The target, a globin domain-containing protein from Cytophagales: MTFHQIQLIKGSYQLVAALPAEAVGQLFYDRLFTTAPEVRPLFSRTSVPEQSRKLLATLTYVITRLDQLDSVVADVEALARRHVRYGVQEHHYDAVGQALLWTLEQGLGKAWTPEVQAAWQACYTLLSGAMLDATQRPEHLPSHTPH

The starting antibody Fv: VH: QVQLPESGPRLVKPSETLSLTCSVSGESISETFGSWTWIRQHPGKGLEWIGNIFNGVITNYSPSLKTRLTISIDTSKNQFYLRLNSATAADTAVYYCARENPEISSDYNPDFYTDVWGQGTTVTVSS VL: DIVMTQSPLSLPVTPGEPASISCRSSQSLLNPLRPNQLDWYLQKPGQSPQLLIYLASNRASGVPDRFSGSGSGTYFTLKISRVEAEDVGVYYCMQGLRAPFTFGQGTKVEIK

Predicted complex (target, then binder):
């Protein structure tokens, strides 16, 4: 991702973060479950408002650390390893990505431009790629043990 | 209160660059939250949106002008700019700068609408 | 592009009587997270435009309560309950949903 793309994401995300988390999350999950109903079993039965707040908090965490790509990738890989136990597969990340970008388009309104769309697509491709790489490597690769 | 005087040459020759400055007074330009817009009005015609710069980084341009248009902001001078390359007679218009302000009273929906307009500056593109 | 069509384009009025201007969009202006992205402006003779109504129905600060906006989706109306002489000028609707952001053709309101 380029520095300009990181700036576009940070600038555009400030608008989304100003929206009620529950409204954004509800829109995202409604879209996701309508367009990819097979993913519904992978999500908690926790209330939509609670899941929506967690979604936005996670996005905020990632977006604010895009300048530290190594840290972001490592945190995303740790998250991906937890999701392997829930049966998450590659096509699930595609479905999530499409629902996320569609939701951002609705939330950003006037600020949704071709450049903003490309920046968010690049960001999601990076993150989903890191998550997929983590799920395809042996989870228990030895840490460096000094012996 | 908030005022948006436009400035720049009133006469521009064909093929030259049309350059305008909007000086913002009564308010500080914000890079993190705000949209600054250029709108023009051809002689005897209606309003045409040209483009805006949002949060100091997100630019959006009218497709008919995109290849010739640059909008930029300088927060240290509290100004934003219009640059339209390769001017033609069809660019003759009154040019307005404007502020798009978010709905301040809304807790959940920062909607943008053009609430403050400059007085307008007439630019003629002619030999 | 979203085309905005105003009707009528010319509206002669008698002071004290009501007036109504319609605006139709070629696409719905609804967004699940945002109100109808439709604003109304008045350009009085020799002046720059001024905001009257934002998000279809909200009066801008300082706008008299004789102005009201209504509508949703593709059809919107600006009403003036009792026209005053100071209300003459050209009224524009504008959609703010999708670039390029577009204005209606304008409705010239003038005294008979």
């Amino acid at each position: 991702m380029t520095f300009h793309q990181i700036q576009l994401i940070k600038g555009s995300y400030q608008l989304v973060a100003a929206l009620p988390a529950e409204a954004v999350g509800q829109l995202f999950y409604d879209r996701l479950f309508t367009t990819a109903p097979e993913v519904r079993p992978l999500f908690s039965r926790t209330s939509v408002p609670e899941q929506s707040r967690k979604l936005l908090a996670t996005l905020t965490y990632v977006i604010t650390r895009l300048d530290q790509l190594d840290s972001v990738v490592a945190d995303v890989e740790a998250l991906a390893r937890r999701h392997v136990r829930y049966g998450v597969q590659e096509h699930h990340y595609d479905a999530v990505g499409q629902a996320l970008l569609w939701t951002l388009e609705q939330g950003l309104g006037k600020a949704w431009t071709p450049e903003v769309q490309a920046a968010w697509q690049a960001c999601y491709t990076l993150l989903s790629g890191a998550m997929l790489d983590a799920t395809q490597r042996p989870e228990h690769l030895p840490s460096h043990t000094p012996h | 209160q908030v005022q948006l005087p436009e400035s720049g040459p009133r006469l521009v020759k064909p093929s030259e660059t049309l350059s305008l400055t909007c000086s913002v007074s009564g308010e500080s330009i914000s890079e993190t939250f705000g949209s600054w817009t250029w709108i023009r009005q051809h002689p005897g015609k209606g309003l045409e949106w040209i483009g805006n710069i949002f949060n100091g980084v997100i630019t959006n341009y009218s497709p008919s002008l995109k290849t010739r248009l640059t909008i930029s902001i300088d927060t240290s001078k509290n100004q934003f700019y219009l640059r339209l390359n390769s001017a033609t007679a069809a660019d003759t218009a009154v040019y307005y700068c404007a502020r798009e302000n978010p709905e301040i009273s809304s807790d959940y929906n920062p909607d943008f609408y053009t609430d403050v307009w400059g007085q307008g500056t007439t630019v003629t593109v002619s030999s | 592009d979203i085309v905005m069509t105003q009707s009528p384009l010319s509206l002669p009025v008698t002071p004290g009587e009501p007036a109504s201007i319609s605006c139709r969009s070629s696409q719905s202006l609804l967004n699940p997270l945002r109100p109808n992205q439709l604003d109304w402006y008045l350009q009085k003779p020799g002046q720059s435009p001024q905001l009257l109504i934002y998000l279809a129905s909200n009066r801008a600060s300082g706008v008299p309560d004789r102005f009201s906006g209504s509508g949703s989706g593709t059809y919107f109306t600006l009403k003036i309950s009792r026209v005053e002489a100071e209300d003459v000028g050209v009224y524009y609707c504008m959609q703010g949903l999708r670039a390029p952001f577009t204005f209606g053709q304008g409705t010239k309101v003038e005294i008979k």

The site centers on two target stretches, Q7 to L27 and Q106 to V116, each partly helix and partly loop. Initially, the heavy chain covers target L15, A111 and V116, the light chain meets target L27 and Q106, and both reach target K110. Numbering is sequential along each chain. All structures and binding effects here are computed, not measured.

## Variant 1

With heavy-chain F112Y and light-chain F101I, predicted affinity rises, making this the working design. Heavy-chain F112 packs against target L15 and hydrogen-bonds through its backbone to target K110, whereas the tyrosine holds no lasting contact. Light-chain position 101 stays against K110. These contacts don't explain the gain.

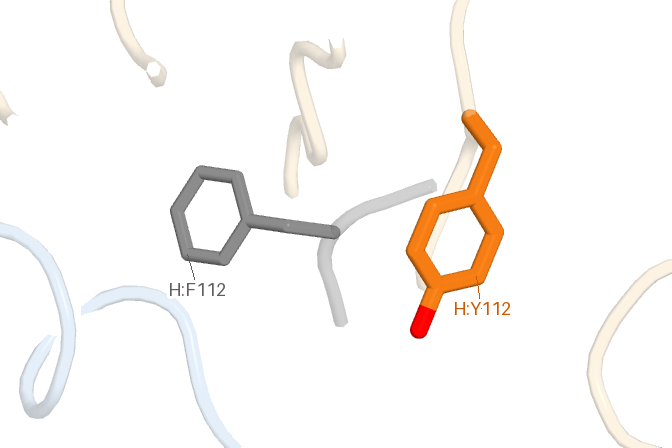
Heavy-chain F112Y, with the old binder overlaid on the new pose: old side chain gray, new orange, and no target residue (otherwise blue) near enough to draw. In every panel, a dashed line is a polar contact in that particular model; the text counts only contacts that most of the models share.

## Variant 2

Heavy-chain T32I and N109L have a negative predicted effect and are dropped. Neither original residue makes steady contact, while the isoleucine grazes target L15 and the leucine rests on target G107. However, light-chain N31 loses its hydrogen bond to target Q106, and light-chain P32 leaves target L27 and Q106. Those losses may outweigh a new bond from light-chain R34 to Q106.

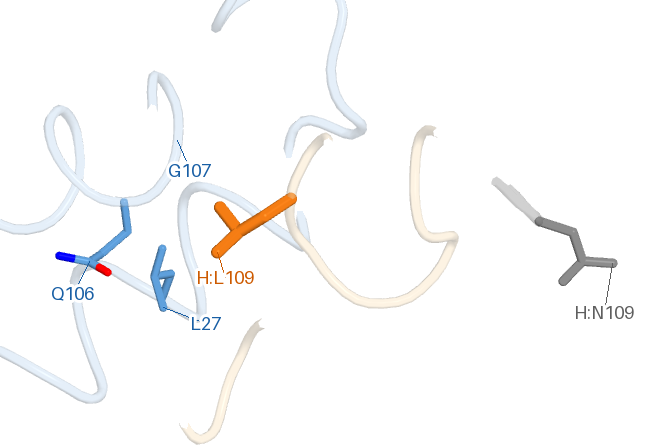
Heavy-chain N109L with target L27, Q106 and G107, old binder overlaid on the new pose.

## Variant 3

Combining heavy-chain D107T and P110L with light-chain I101Y gives a new working design, predicted to bind more tightly. Heavy-chain L110 replaces a disengaged proline, packs against target L19 and forms a backbone-to-backbone hydrogen bond with target G107. Unlike proline, leucine has a backbone NH, which may enable that bond.

Heavy-chain T107 stays out of contact, and light-chain Y101 still meets target K110. The pose also shifts, adding packing on target L19, A23 and W102, so no single edit can take the credit.

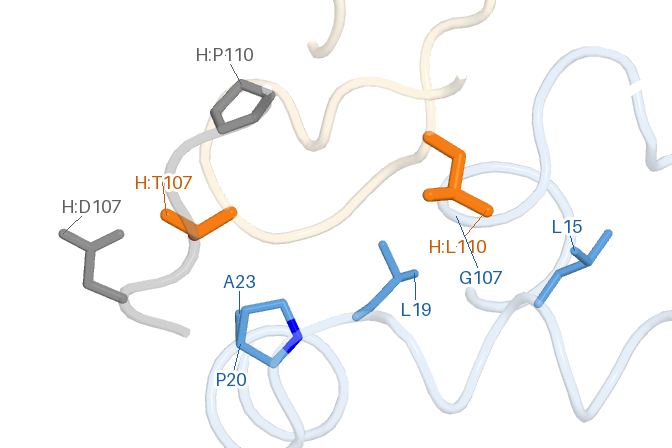
Heavy-chain P110L and D107T with target L15, L19, P20, A23 and G107, old binder overlaid on the new pose.

## Variant 4

Predicted affinity falls sharply with heavy-chain N109E and light-chain G96F, so neither stays. Beforehand, the asparagine lies against target G107 and the glycine skims target K110. The variant has no reliable placement, leaving buried charge or crowding as guesses at the cause.

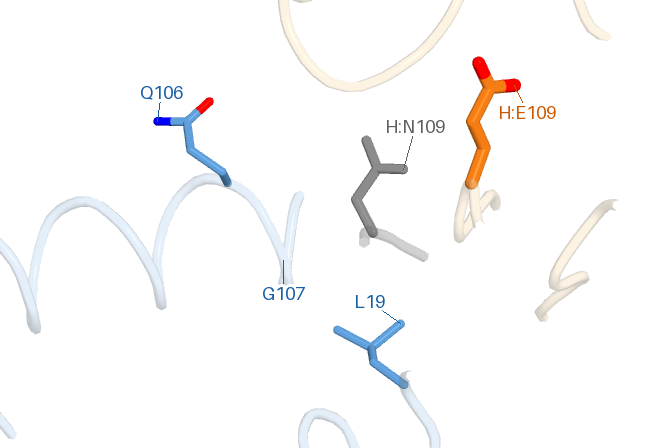
Heavy-chain N109E overlaid on the earlier pose, with target L19, Q106 and G107.

## Variant 5

The variant carrying heavy-chain F54V and light-chain R34Q is predicted to bind more weakly and is set aside. Glutamine preserves arginine's hydrogen bond to the target Q106 backbone but removes its charge. Valine only brushes target L15 and A111, where phenylalanine presses against K110 and A111. Either change could contribute.

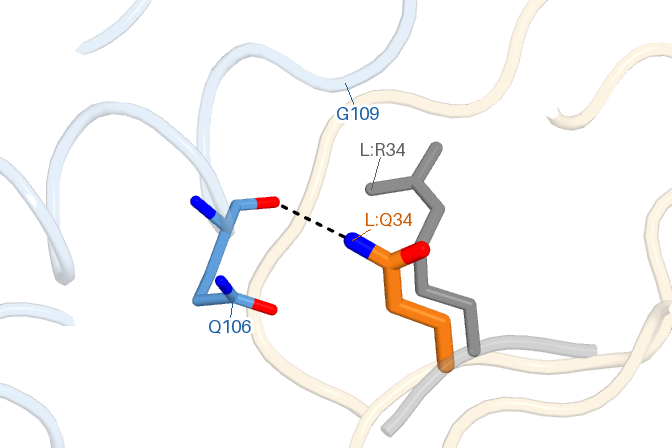
Light-chain R34Q with target Q106 and G109.

## Variant 6

For heavy-chain I58D and L110E, the predicted effect is strongly negative, and both are discarded. The isoleucine covers target S12 and V116, and the leucine covers target L19. No dependable pose emerges, plausibly because carboxylates are costly to strip of water against largely nonpolar surfaces.

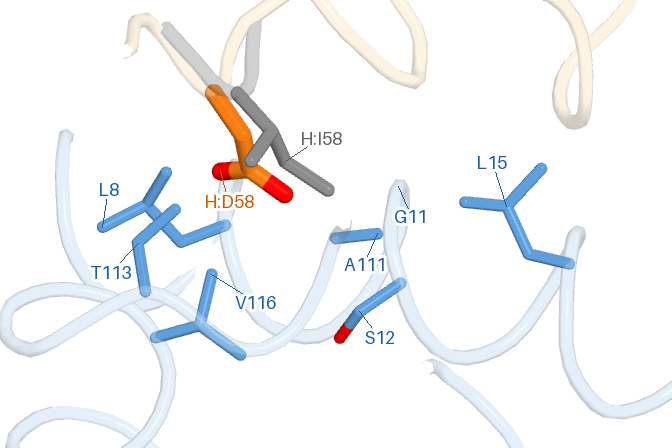
Heavy-chain I58D overlaid on the earlier pose, with target L8, G11, S12, L15, A111, T113 and V116.

## Variant 7

Heavy-chain L110G and Y112W plus light-chain G96D leave predicted affinity lower, so the working design stands. Tryptophan turns glancing contacts with target L15 and K110 into packing, and aspartate adds a salt bridge to K110. But glycine hardly reaches target L19, and packing elsewhere on L19, A23 and W102 disappears. The gains apparently cannot replace that hydrophobic coverage.

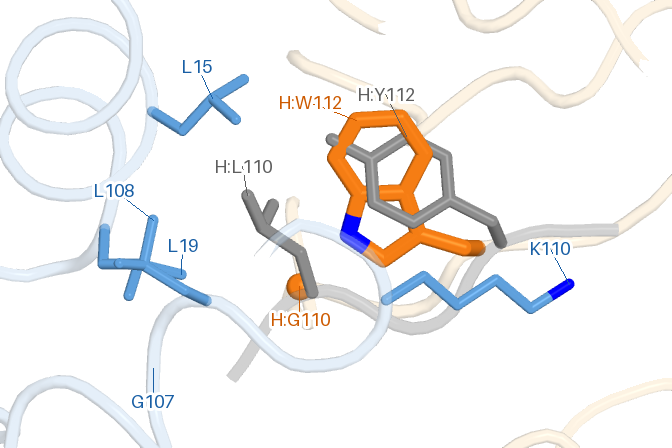
Heavy-chain L110G and Y112W with target L15, L19, G107, L108 and K110.

## Variant 8

Heavy-chain T32I and N109L return, and this time predicted affinity rises, so both are kept. The isoleucine gains light contact with target Q14, L15 and A18. The leucine trades asparagine's packing on target G107 for glancing contact with L27, Q106 and G107.

The light-chain contacts lost in variant 2 are no longer part of the price, and at least two already went with variant 3's shift. That may explain the reversal.

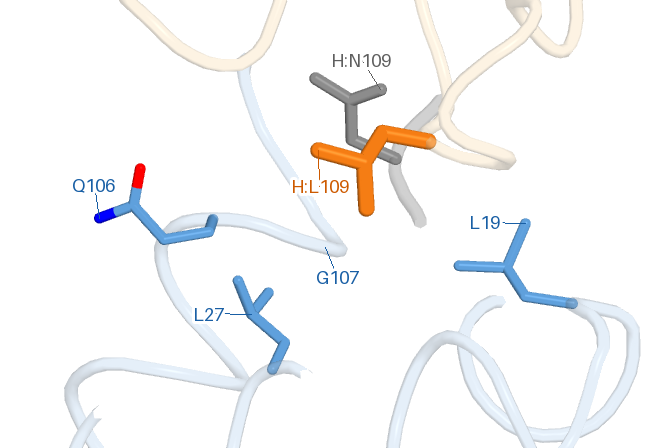
Heavy-chain N109L with target L19, L27, Q106 and G107.

## Variant 9

The predicted effect of heavy-chain F33L and Y108G is positive, and both join the working design. Leucine retains phenylalanine's packing on target L15 and A18, while glycine merely skims the P20 and A23 surface that tyrosine covers. Meanwhile, heavy-chain I32, I104 and L110 gain packing on target Q14, P20 and L15, respectively. Removing two rings may let these neighbors settle closer.

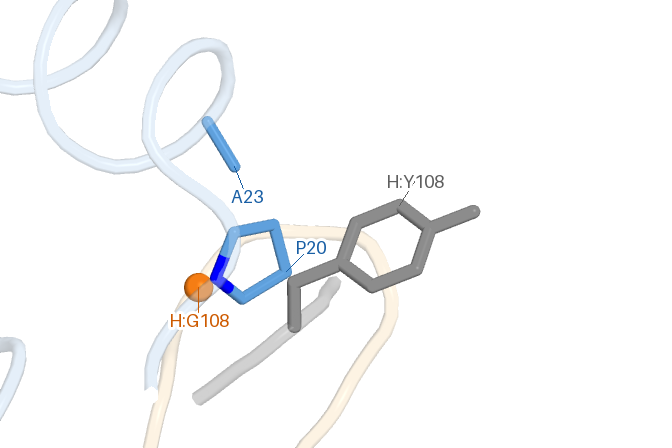
Heavy-chain Y108G with target P20 and A23.

## Variant 10

With heavy-chain F54V and L109F, predicted affinity is about unchanged, and neither is adopted. Valine contacts target L15 instead of K110 and A111. The new phenylalanine keeps leucine's contact with target Q106 and adds L27, while heavy-chain E100 gains a salt bridge to target K110. Gains and losses may cancel.

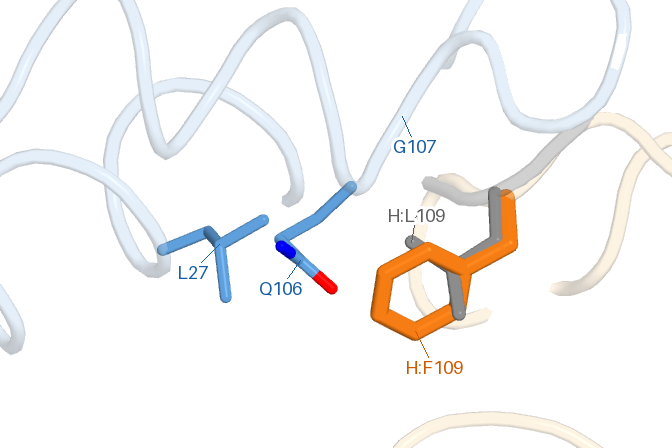
Heavy-chain L109F with target L27, Q106 and G107.

## Variant 11

Light-chain R34L and Y101K make predicted affinity much lower and are rejected. Leucine loses arginine's hydrogen bond to the target Q106 backbone, and lysine puts a positive charge beside target K110, where tyrosine is neutral. Both plausibly hurt, as may the loss of heavy-chain I104 packing on target L19 and P20.

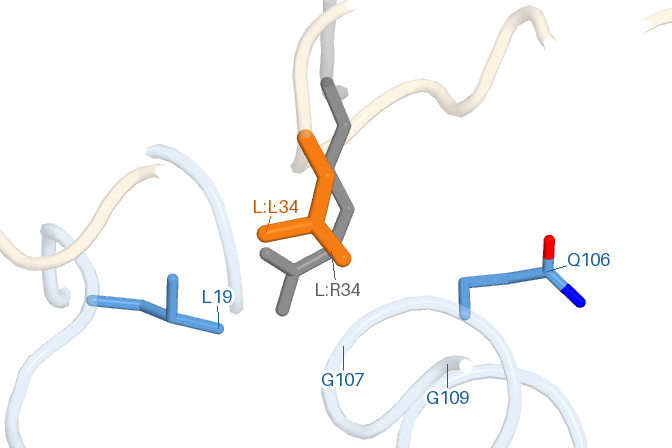
Light-chain R34L with target L19, Q106, G107 and G109, old binder overlaid on the new pose.

## Variant 12

After heavy-chain L33F and L110I, the Fv is predicted to bind more weakly, so both leucines stay. Phenylalanine adds target L19 to its position's L15 and A18 contacts. Isoleucine keeps the backbone bond to target G107 but moves from L15 to L19, and heavy-chain I104 loses target P20. Shape seems to matter here as well as hydrophobicity.

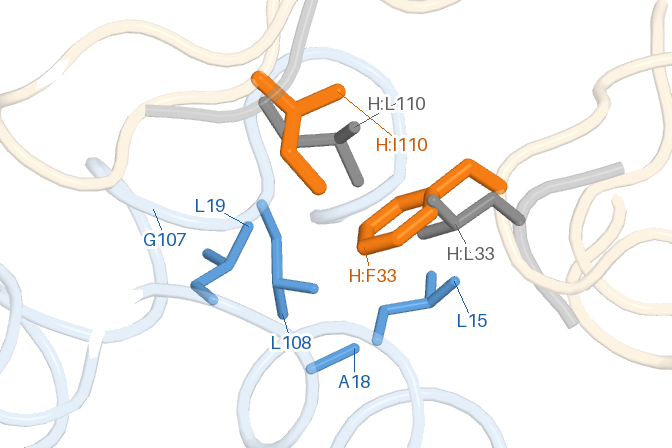
Heavy-chain L110I and L33F with target L15, A18, L19, G107 and L108.

## Variant 13

Heavy-chain L33K and F54I have a roughly neutral predicted effect, leaving the working design in place. Lysine keeps target L15, presumably through its hydrocarbon stem, but loses A18. Isoleucine keeps target A111 but loses K110. A new salt bridge from heavy-chain E100 to target K110 may compensate.

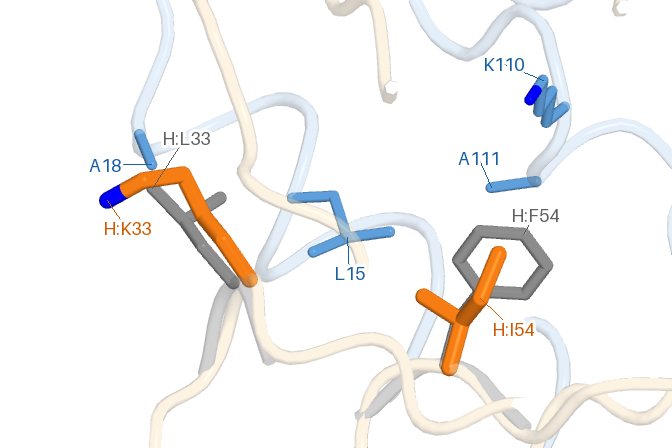
Heavy-chain F54I and L33K with target L15, A18, K110 and A111.

## Variant 14

Heavy-chain L110F with light-chain G96S and Y101Q is predicted to bind far more weakly and is not kept. Phenylalanine spreads across target L15, A18 and L19 but loses leucine's backbone bond to G107. Heavy-chain Y112 also loses its backbone bond to target K110, although both edited light-chain positions retain their contacts. The ring may displace the heavy-chain loop, but its effect isn't isolated.

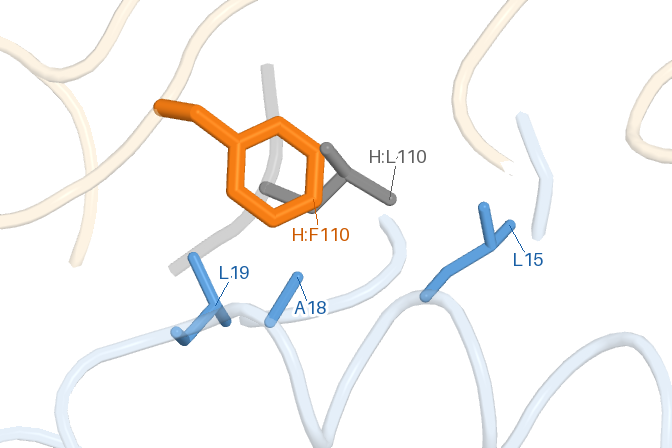
Heavy-chain L110F with target L15, A18 and L19, old binder overlaid on the new pose.

## Variant 15

With heavy-chain F54E, V57I and L110F, predicted affinity falls steeply, and all are dropped. In the working design, these positions contact target K110 and A111, Q7, and L15 and G107, respectively. The variant cannot be placed with confidence, so its contacts offer no explanation, though it shares L110F with variant 14.

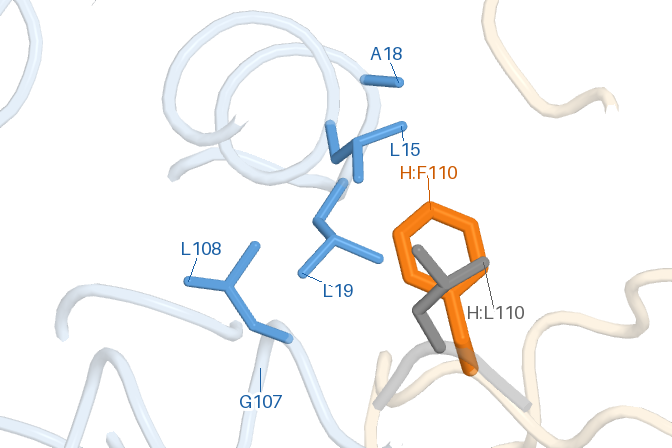
Heavy-chain L110F with target L15, A18, L19, G107 and L108.

## What the predictions favor

The best design is variant 9, with far higher predicted affinity than the start and a confidently modelled interface. It carries heavy-chain T32I, F33L, D107T, Y108G, N109L, P110L and F112Y, plus light-chain F101Y.

Its sequence: VH: QVQLPESGPRLVKPSETLSLTCSVSGESISEILGSWTWIRQHPGKGLEWIGNIFNGVITNYSPSLKTRLTISIDTSKNQFYLRLNSATAADTAVYYCARENPEISSTGLLDYYTDVWGQGTTVTVSS VL: DIVMTQSPLSLPVTPGEPASISCRSSQSLLNPLRPNQLDWYLQKPGQSPQLLIYLASNRASGVPDRFSGSGSGTYFTLKISRVEAEDVGVYYCMQGLRAPYTFGQGTKVEIK

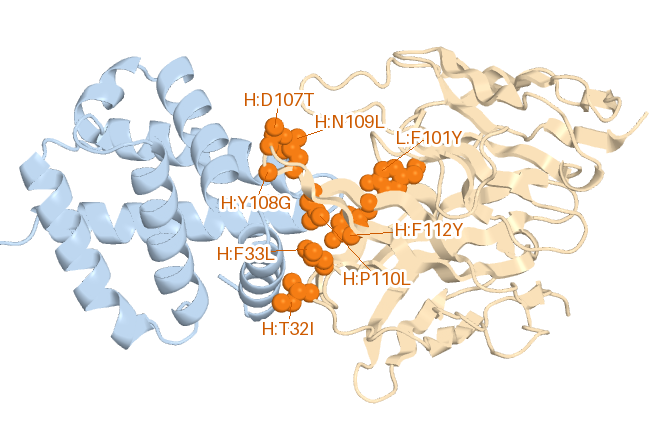
The final complex, target pale blue and binder pale orange, with side chains changed from the start as orange spheres.

The predictions favor medium-sized aliphatic side chains over target Q14 to P20, supplied by heavy-chain I32, L33, I104 and L110, with glycine at heavy-chain 108. They also favor keeping nonpolar heavy-chain I58 against target S12 and V116, and aromatic light-chain Y101 against target K110. Hydrogen bonds complete the interface: light-chain R34 to the target Q106 backbone, and the backbones of heavy-chain L110 and Y112 to target G107 and K110.

Heavy-chain 54 and 109 tolerate other hydrophobic residues in some combinations. By contrast, every replacement of heavy-chain L110 comes with lower predicted affinity, though always alongside other edits. The predictions argue against acidic residues at the heavy-chain packing positions, positive charge beside target K110, and extra bulk that costs backbone hydrogen bonds.